# Nanobody replacements against a DUF309 protein

The target is a DUF309 domain-containing protein from Rhodobacterales.

Target sequence: MQLTYPAYPYVPGRTPRHPEGQFDAIRATARQGASPAELAATPAWAAGLAYLEDGFYWEAHEVLEPIWLALPRGSREREMVQALIQLANACLKREMGRPRAVLRLCRIVAGHLDHLGQGPVMGQPLEDLRDAIHALENQIRRDSPDRH

Starting nanobody, numbered sequentially: QVQLQESGGGLVAAGGSLRLSCAASGNISIITAMGWYRQAPGKERELVASINVFDKTYYADSVKGRFTISRDNAKNTVYLAMASLKPEDTAVYYCAASTRIPLTGGRLNINAADYWGQGTQVTVSS

Here is the predicted structure of the unmutated complex.
């Protein structure tokens, strides 16, 4: 599957905004009423995971949001996608130089993962998400000169 | 900045073994994964093996069972033990390191490879 990437990852305060509507076509693939399995087969889902992996954190949020919205309230799938979005937000705050926000968002993600328990959910192993927030927290502690 | 220095390449007969080393220096505390790519003449660079800071690993299908990746945290060094070498393994081998969060287990995707070594030649003669 060929994924389309924007020319650069958007980082508020550091890059220009993307043109309005740039992600509308990808977002529209997350149809309301689709099952979790159908949503996991969409370009929006594939793009969301690839964007997150490749450092396009704001964009991952944008394309995962309609997936999240389409999933049933209270479902494990919706909570897992919320955790992915908040992980993307934490990574974006790291890029913006906001370490306290990073750590706060990591705690929110950890709370979701604790509630979800065992994975996988929509093909996403939850232990990989736990590893991700631990790695992010470690990076913040090592890069922060103010410790005492 | 992170610097990567490969060593251990060379000429070896088919069926032989080599061990590549990659030592990381500089701001190494932010590294979350390291691995080996290779590029044969006229081909694209391909991921061979990688390992993340949680010791999860990835191997390309073409090297599974023959290559082993490991790391030594005390020395900030990653090793690629290559056994049962074939002429098809002939390539320049590049060490790569990522500072991205590990979302795909031990797999180090090329777009996440933030730092690269200069490469070491491995030549496997028939």
């Amino acid at each position: 599957m060929q994924l389309t990437y924007p020319a650069y990852p958007y980082v508020p305060g550091r890059t220009p905004r993307h043109p309005e509507g740039q992600f509308d076509a990808i977002r529209a693939t997350a149809r309301q009423g689709a099952s979790p399995a159908e949503l996991a087969a969409t370009p929006a889902w594939a793009a969301g995971l690839a964007y997150l992996e490749d450092g396009f954190y704001w964009e991952a949020h944008e394309v995962l949001e309609p997936i999240w919205l389409a999933l049933p309230r209270g479902s494990r799938e919706r909570e897992m996608v919320q955790a992915l979005i908040q992980l993307a937000n934490a990574c974006l705050k790291r890029e913006m130089g906001r370490p306290r926000a990073v750590l706060r968002l990591c705690r929110i993600v950890a709370g979701h993962l604790d509630h979800l328990g065992q994975g996988p959910v929509m093909g996403q192993p939850l232990e990989d998400l736990r590893d991700a927030i631990h790695a992010l927290e470690n990076q913040i502690r090592r890069d922060s000169p103010d410790r005492h | 900045q992170v610097q990567l220095q490969e060593s251990g390449g060379g000429l070896v007969a088919a069926g032989g073994s080599l061990r590549l080393s990659c030592a990381a220096s500089g701001n190494i505390s932010i590294i979350t994964a390291m691995g080996w790519y290779r590029q044969a003449p006229g081909k694209e660079r391909e991921l061979v093996a990688s390992i993340n800071v949680f010791d999860k690993t990835y191997y390309a299908d073409s090297v599974k069972g023959r290559f082993t990746i490991s790391r030594d945290n005390a020395k900030n060094t990653v090793y690629l033990a290559m056994a049962s070498l074939k002429p098809e393994d002939t390539a320049v081998y590049y060490c790569a390191a990522s500072t991205r969060i590990p979302l795909t287990g031990g797999r180090l995707n090329i777009n996440a490879a933030d730092y690269w070594g200069q490469g070491t030649q491995v030549t496997v003669s028939s």

All structures and binding effects here are computed, not measured.

## The CDR3 loop

Step 1 makes I101F+T104S in the starting nanobody. Binder I101 rests against target L87, C91, A132 and L136, while T104 grazes target E53 and D128. The pair is predicted to disfavor binding strongly and is dropped. No reliable pose emerges, though the larger ring may be hard to seat in this version of the binder.

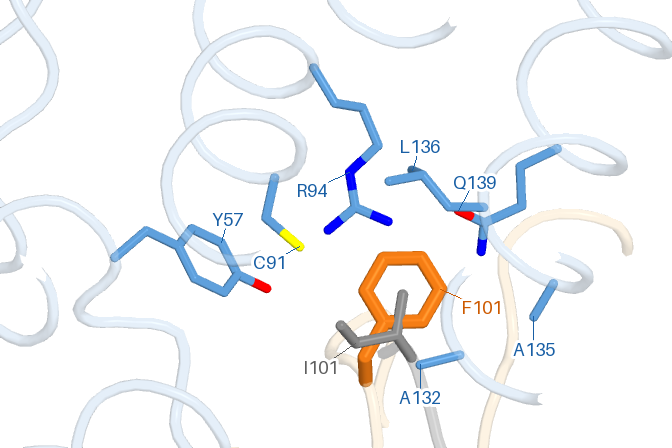
I101F, with the old side chain gray, the new one orange, and target residues including C91, A132 and L136 blue. The close-ups each come from a single predicted structure, whose polar contacts are dashed; the text follows the consensus of the predictions, so the two can differ.

Step 2 is R100K+L103R+G105N. Binder R100 hydrogen-bonds to the target D54 backbone, L103 lies against target L52 and E53, and G105 brushes target D128. Predicted affinity sinks far below that of the current lead, still the starting design. The model cannot place this variant reliably; a charge at the partly nonpolar site of L103 is one plausible cost.

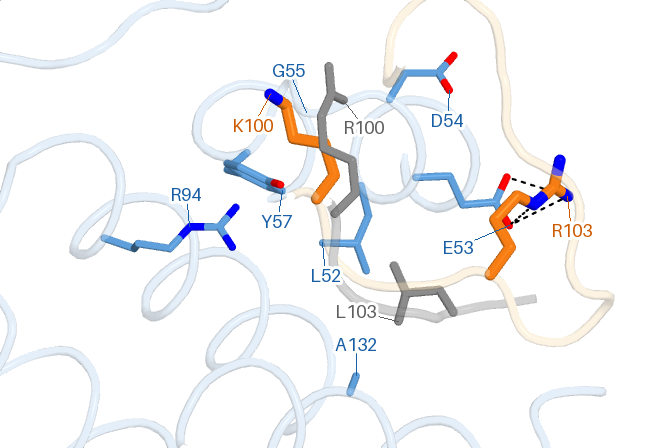
L103R and R100K near target L52, E53, D54 and G55.

## CDR1, CDR2 and the flanks of CDR3

Step 3 tries I30K+T32H+N109W. Binder I30 has a backbone hydrogen bond with target Q139, T32 skims target A135 and Q139, and N109 packs and hydrogen-bonds with target E53. The model suggests that these replacements leave affinity lower than before, so they are set aside. Without a dependable pose, contacts cannot explain the loss.

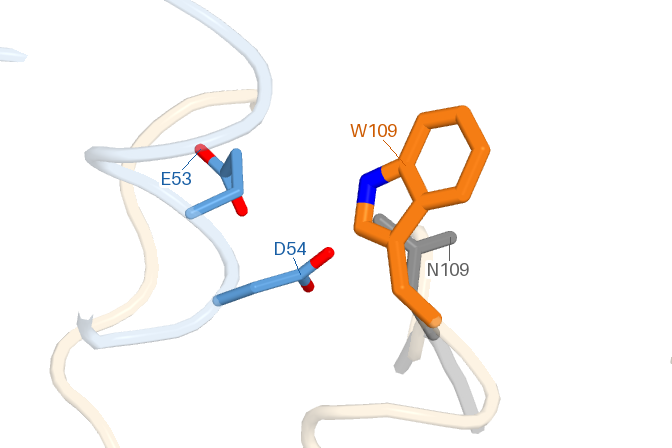
N109W beside target E53 and D54.

Step 4 is P102V+G105V. Binder P102 sits on target D131, A132 and A135, and G105 lightly meets target D128. Applied to the current lead, the pair is expected to disfavor binding and is not kept. The pose is uncertain, but proline restricts the backbone and glycine permits unusual turns, so valines may distort the loop.

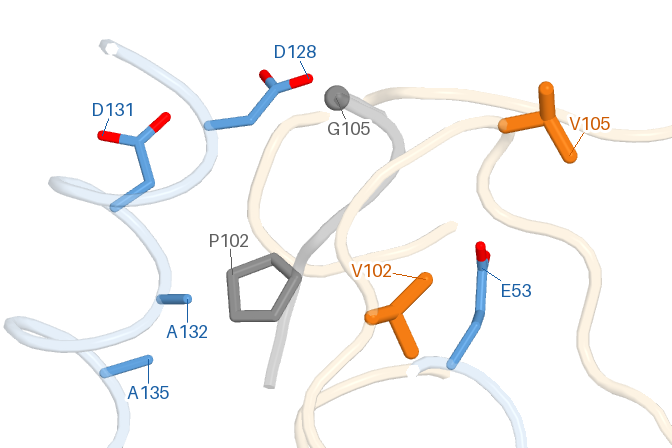
P102V and G105V with target D128, D131, A132 and A135.

Step 5 introduces I30D+F54R. Binder I30 makes its backbone bond with target Q139, and binder F54 covers D131, H134 and A135 on a target helix. Computed affinity falls far below the current lead, which stays. No trustworthy structure results; losing an aromatic face against the helix may contribute.

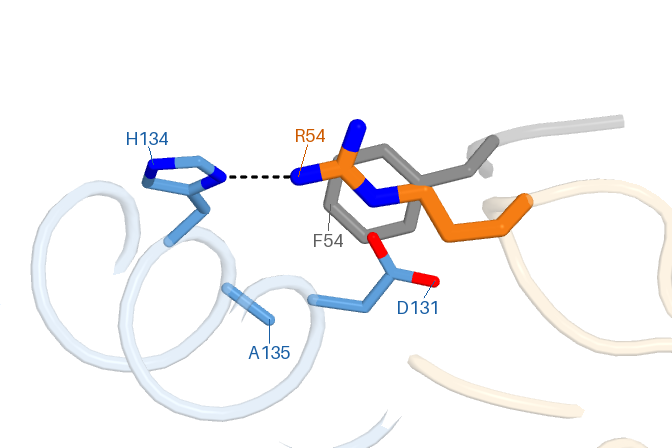
F54R next to target D131, H134 and A135.

Step 6 combines F54Y+I101F. Binder F54 contacts target D131, H134 and A135, and I101 occupies the nonpolar patch around target C91 and L136. The model suggests much lower affinity, and the pair is discarded. The binding mode is unresolved. Sharing I101F with step 1 casts suspicion on that ring in the starting background, although neither step isolates it.

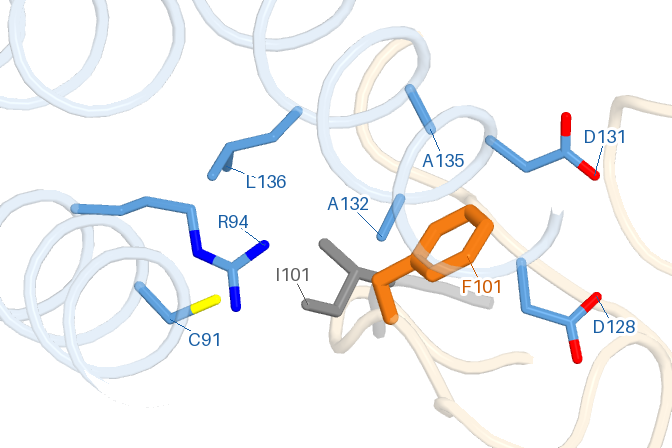
I101F among target C91, R94, A132, A135 and L136.

Step 7 is F54Y+T99N+N109R. Binder F54 lies on the helix at target H134, T99 has a backbone hydrogen bond with target Q139, and N109 engages target E53. The set is predicted to favor binding and becomes the current lead.

Y54 still packs against the helix and adds a hydrogen bond to the target A135 backbone, while N99 keeps the Q139 bond. R109 forms salt bridges with target E53 and D54 and a hydrogen bond to target Y5. Binder G105 also gains a backbone bond with target D128. A long cation plausibly suits the acidic patch, but the gain cannot be assigned to one replacement.

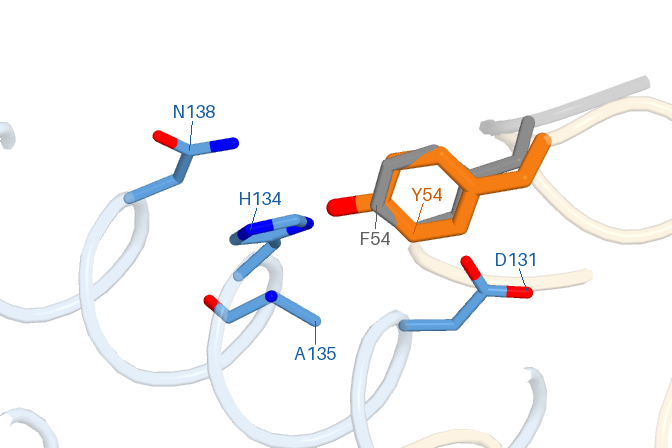
F54Y alongside target D131, H134, A135 and N138.

Step 8 tries I30V+Y54I+L103V. Binder I30 now only grazes target Q139, Y54 engages target D131, H134 and A135, and L103 touches target L52, E53 and A132. Modelled affinity drops far below the current lead, and the set is rejected. No pose is well supported, but the shorter, β-branched side chains at 54 and 103 may cover their surfaces poorly.

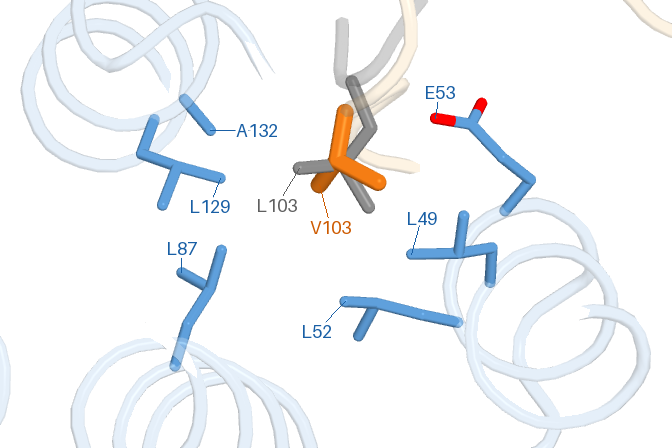
L103V near target L49, L52, E53 and A132.

Step 9 is Y54F+G105P+R109T. Binder Y54 bonds to the target A135 backbone, G105 has its backbone bond with target D128, and R109 engages target Y5, E53 and D54. The model puts affinity much lower than before, so the current lead stands. Placement is uncertain. The set removes a hydroxyl, a backbone NH and a positive charge, any of which could matter.

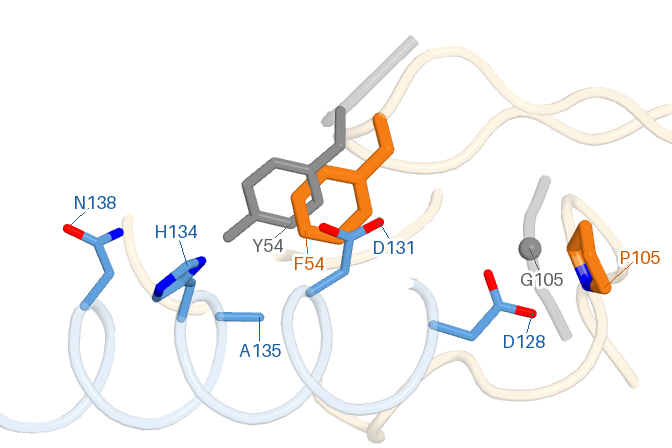
Y54F and G105P with target D128, D131, H134 and A135.

## Around the target's C-terminal helix

Step 10 makes S29F+I30S+R100K. Binder S29 meets target R142 through packing and a backbone bond, I30 brushes target Q139, and R100 bonds to the target D54 backbone. Applied to the current lead, the set favors binding in the model and is carried forward.

F29 rests on target R142, S30 makes a backbone bond with target Q139, and K100 lies along target D54 and G55. Binder T32 and Y54 gain helix contacts, while K56 loses target E127 and I101 loses target L87. An aromatic ring against arginine could help, as could a small shift of the whole interface. R100K also appeared in step 2, so it is tolerable in at least some company.

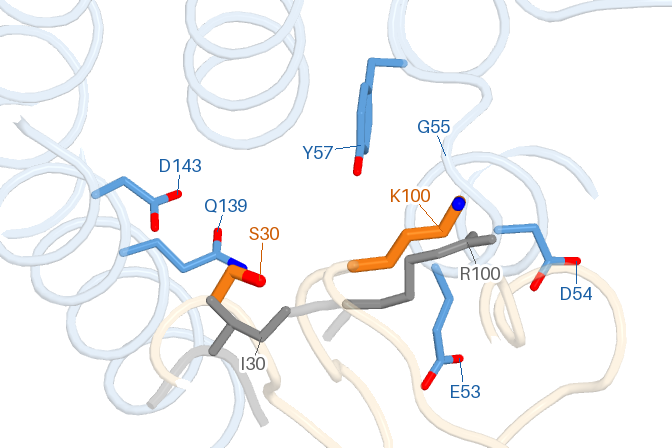
R100K and I30S with target D54, G55 and Q139.

Step 11 is N52T+I101F. Binder N52 has no persistent target contact, and I101 now touches target A132, A135 and L136. Predicted affinity rises above the current lead, and this variant takes over.

F101 keeps those partners and also reaches target C91, R94 and Q139. Backbone bonds appear between binder L103 and target Q124 and between G105 and target D128, while those from Y54 to target D131 and T104 to target E53 disappear. Given steps 1 and 6, the ring's value seems to depend on context: N52T or the earlier replacements may let it settle into the patch.

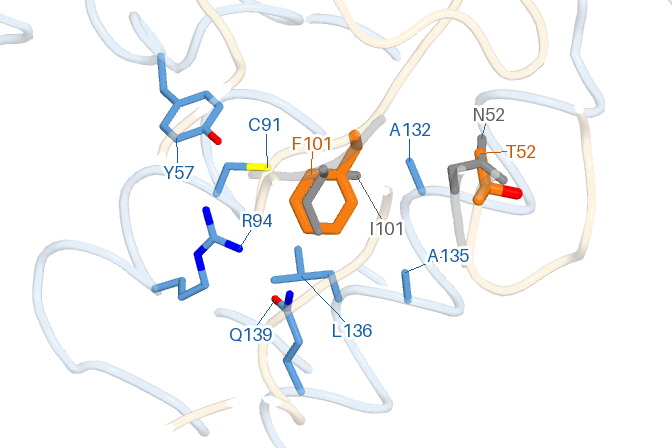
I101F and N52T with target C91, R94, A132, L136 and Q139.

Step 12 tries F29M+F101Y+R109K. Binder F29 leans on target R142, F101 fills the patch around target C91 and L136, and R109 contacts target Y5, A50, E53 and D54. The model suggests that affinity stays about where it was, and the current lead is retained.

M29 keeps target R142 and adds a backbone bond, and K109 forms a salt bridge with target E53. Y101 leaves target C91 and L136 and hydrogen-bonds to target D131, perhaps because its hydroxyl needs a polar partner. Gains and losses may cancel.

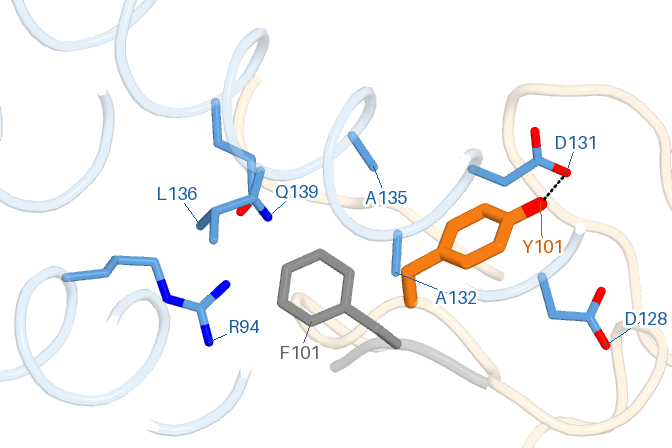
F101Y near target D131, A132, A135 and L136.

## Around target E53 and D54

Step 13 is T104S+A113V. Binder T104 skims target E53 and D128, and A113 has no lasting target contact. The pair is predicted to favor binding and joins the current lead. S104 touches just as lightly and V113 makes no steady contact, so the contacts do not explain the gain.

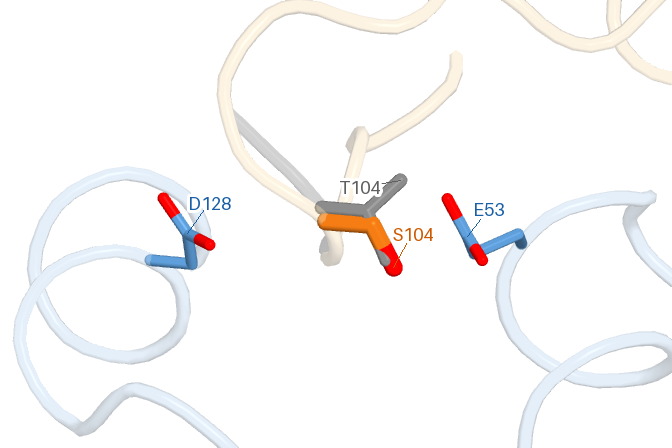
T104S with target E53 and D128.

Step 14 makes Y54R+L103V. Binder Y54 covers target D131 and A135, while L103 sits against target L52 and E53 and has backbone bonds with target E53 and Q124. Expected affinity sinks far below the current lead, and the pair is dropped.

R54 forms a salt bridge with target D131 but loses A135. V103 loses the Q124 bond, and binder N99 loses its bond with target Q139. New polar links from binder S104 and R109 to target E53 do not compensate, suggesting that fit at 54 and 103 matters more than added charge pairing.

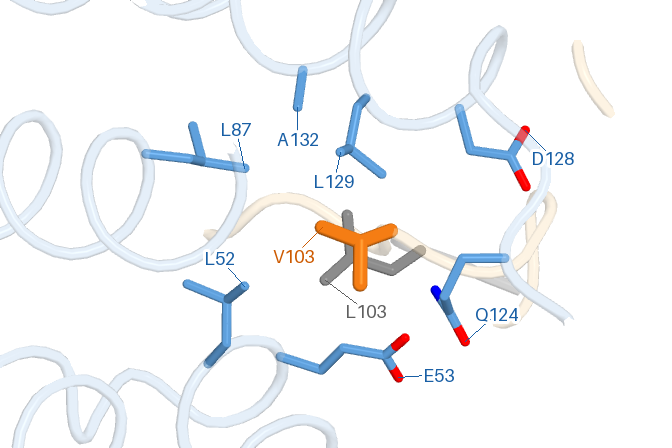
L103V beside target L52, E53 and Q124.

Step 15 is F29S+S98N+R109N. Binder F29 touches target R142, S98 has no stable contact, and R109 engages target Y5, A50, E53 and D54. The model suggests far lower affinity, so the current lead remains. The variant has no reliable pose. Reverting 29 and 109 to their starting residues may sacrifice ring packing and the salt bridge to target D54.

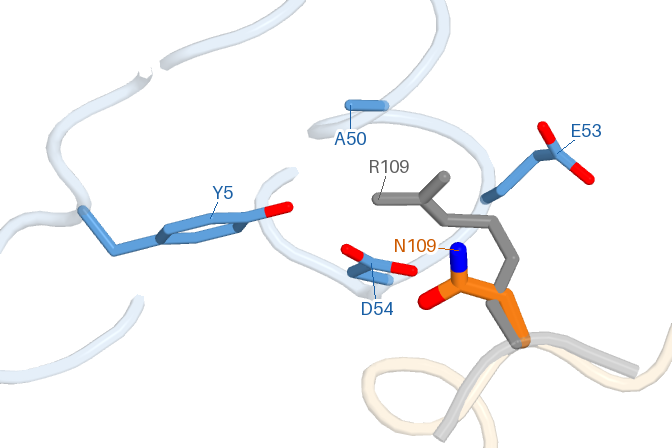
R109N, laid onto the earlier design's pose, with target Y5, A50, E53 and D54.

## The whole interface

The best design comes from step 13 and carries S29F+I30S+N52T+F54Y+T99N+R100K+I101F+T104S+N109R+A113V. It is predicted to bind far better than the start, with a confidently modelled interface.

Final sequence: QVQLQESGGGLVAAGGSLRLSCAASGNIFSITAMGWYRQAPGKERELVASITVYDKTYYADSVKGRFTISRDNAKNTVYLAMASLKPEDTAVYYCAASNKFPLSGGRLRINAVDYWGQGTQVTVSS

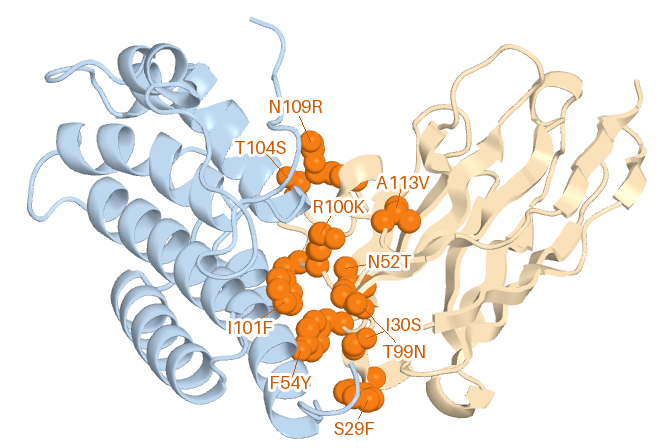
The final complex, with the target pale blue, the binder pale orange, and side chains that differ from the start as orange spheres.

The predictions favor aromatic binder residues along the target's C-terminal helix: F29 against R142, Y54 over D131 and A135, and F101 between that helix and C91. The last is favored only alongside other retained replacements. They also favor leucine at binder 103 beside target L52, and long cations facing acidic patches, with K56 at target D128 and D131 and R109 at target E53 and D54. Backbone bonds at binder S30, N99, L103 and G105 complete the interface.

The predictions argue against arginine or β-branched residues at binder 54 and 103, replacing P102 or G105, and uncharged residues at 109. Every step changes several residues, so these preferences are inferred from combinations.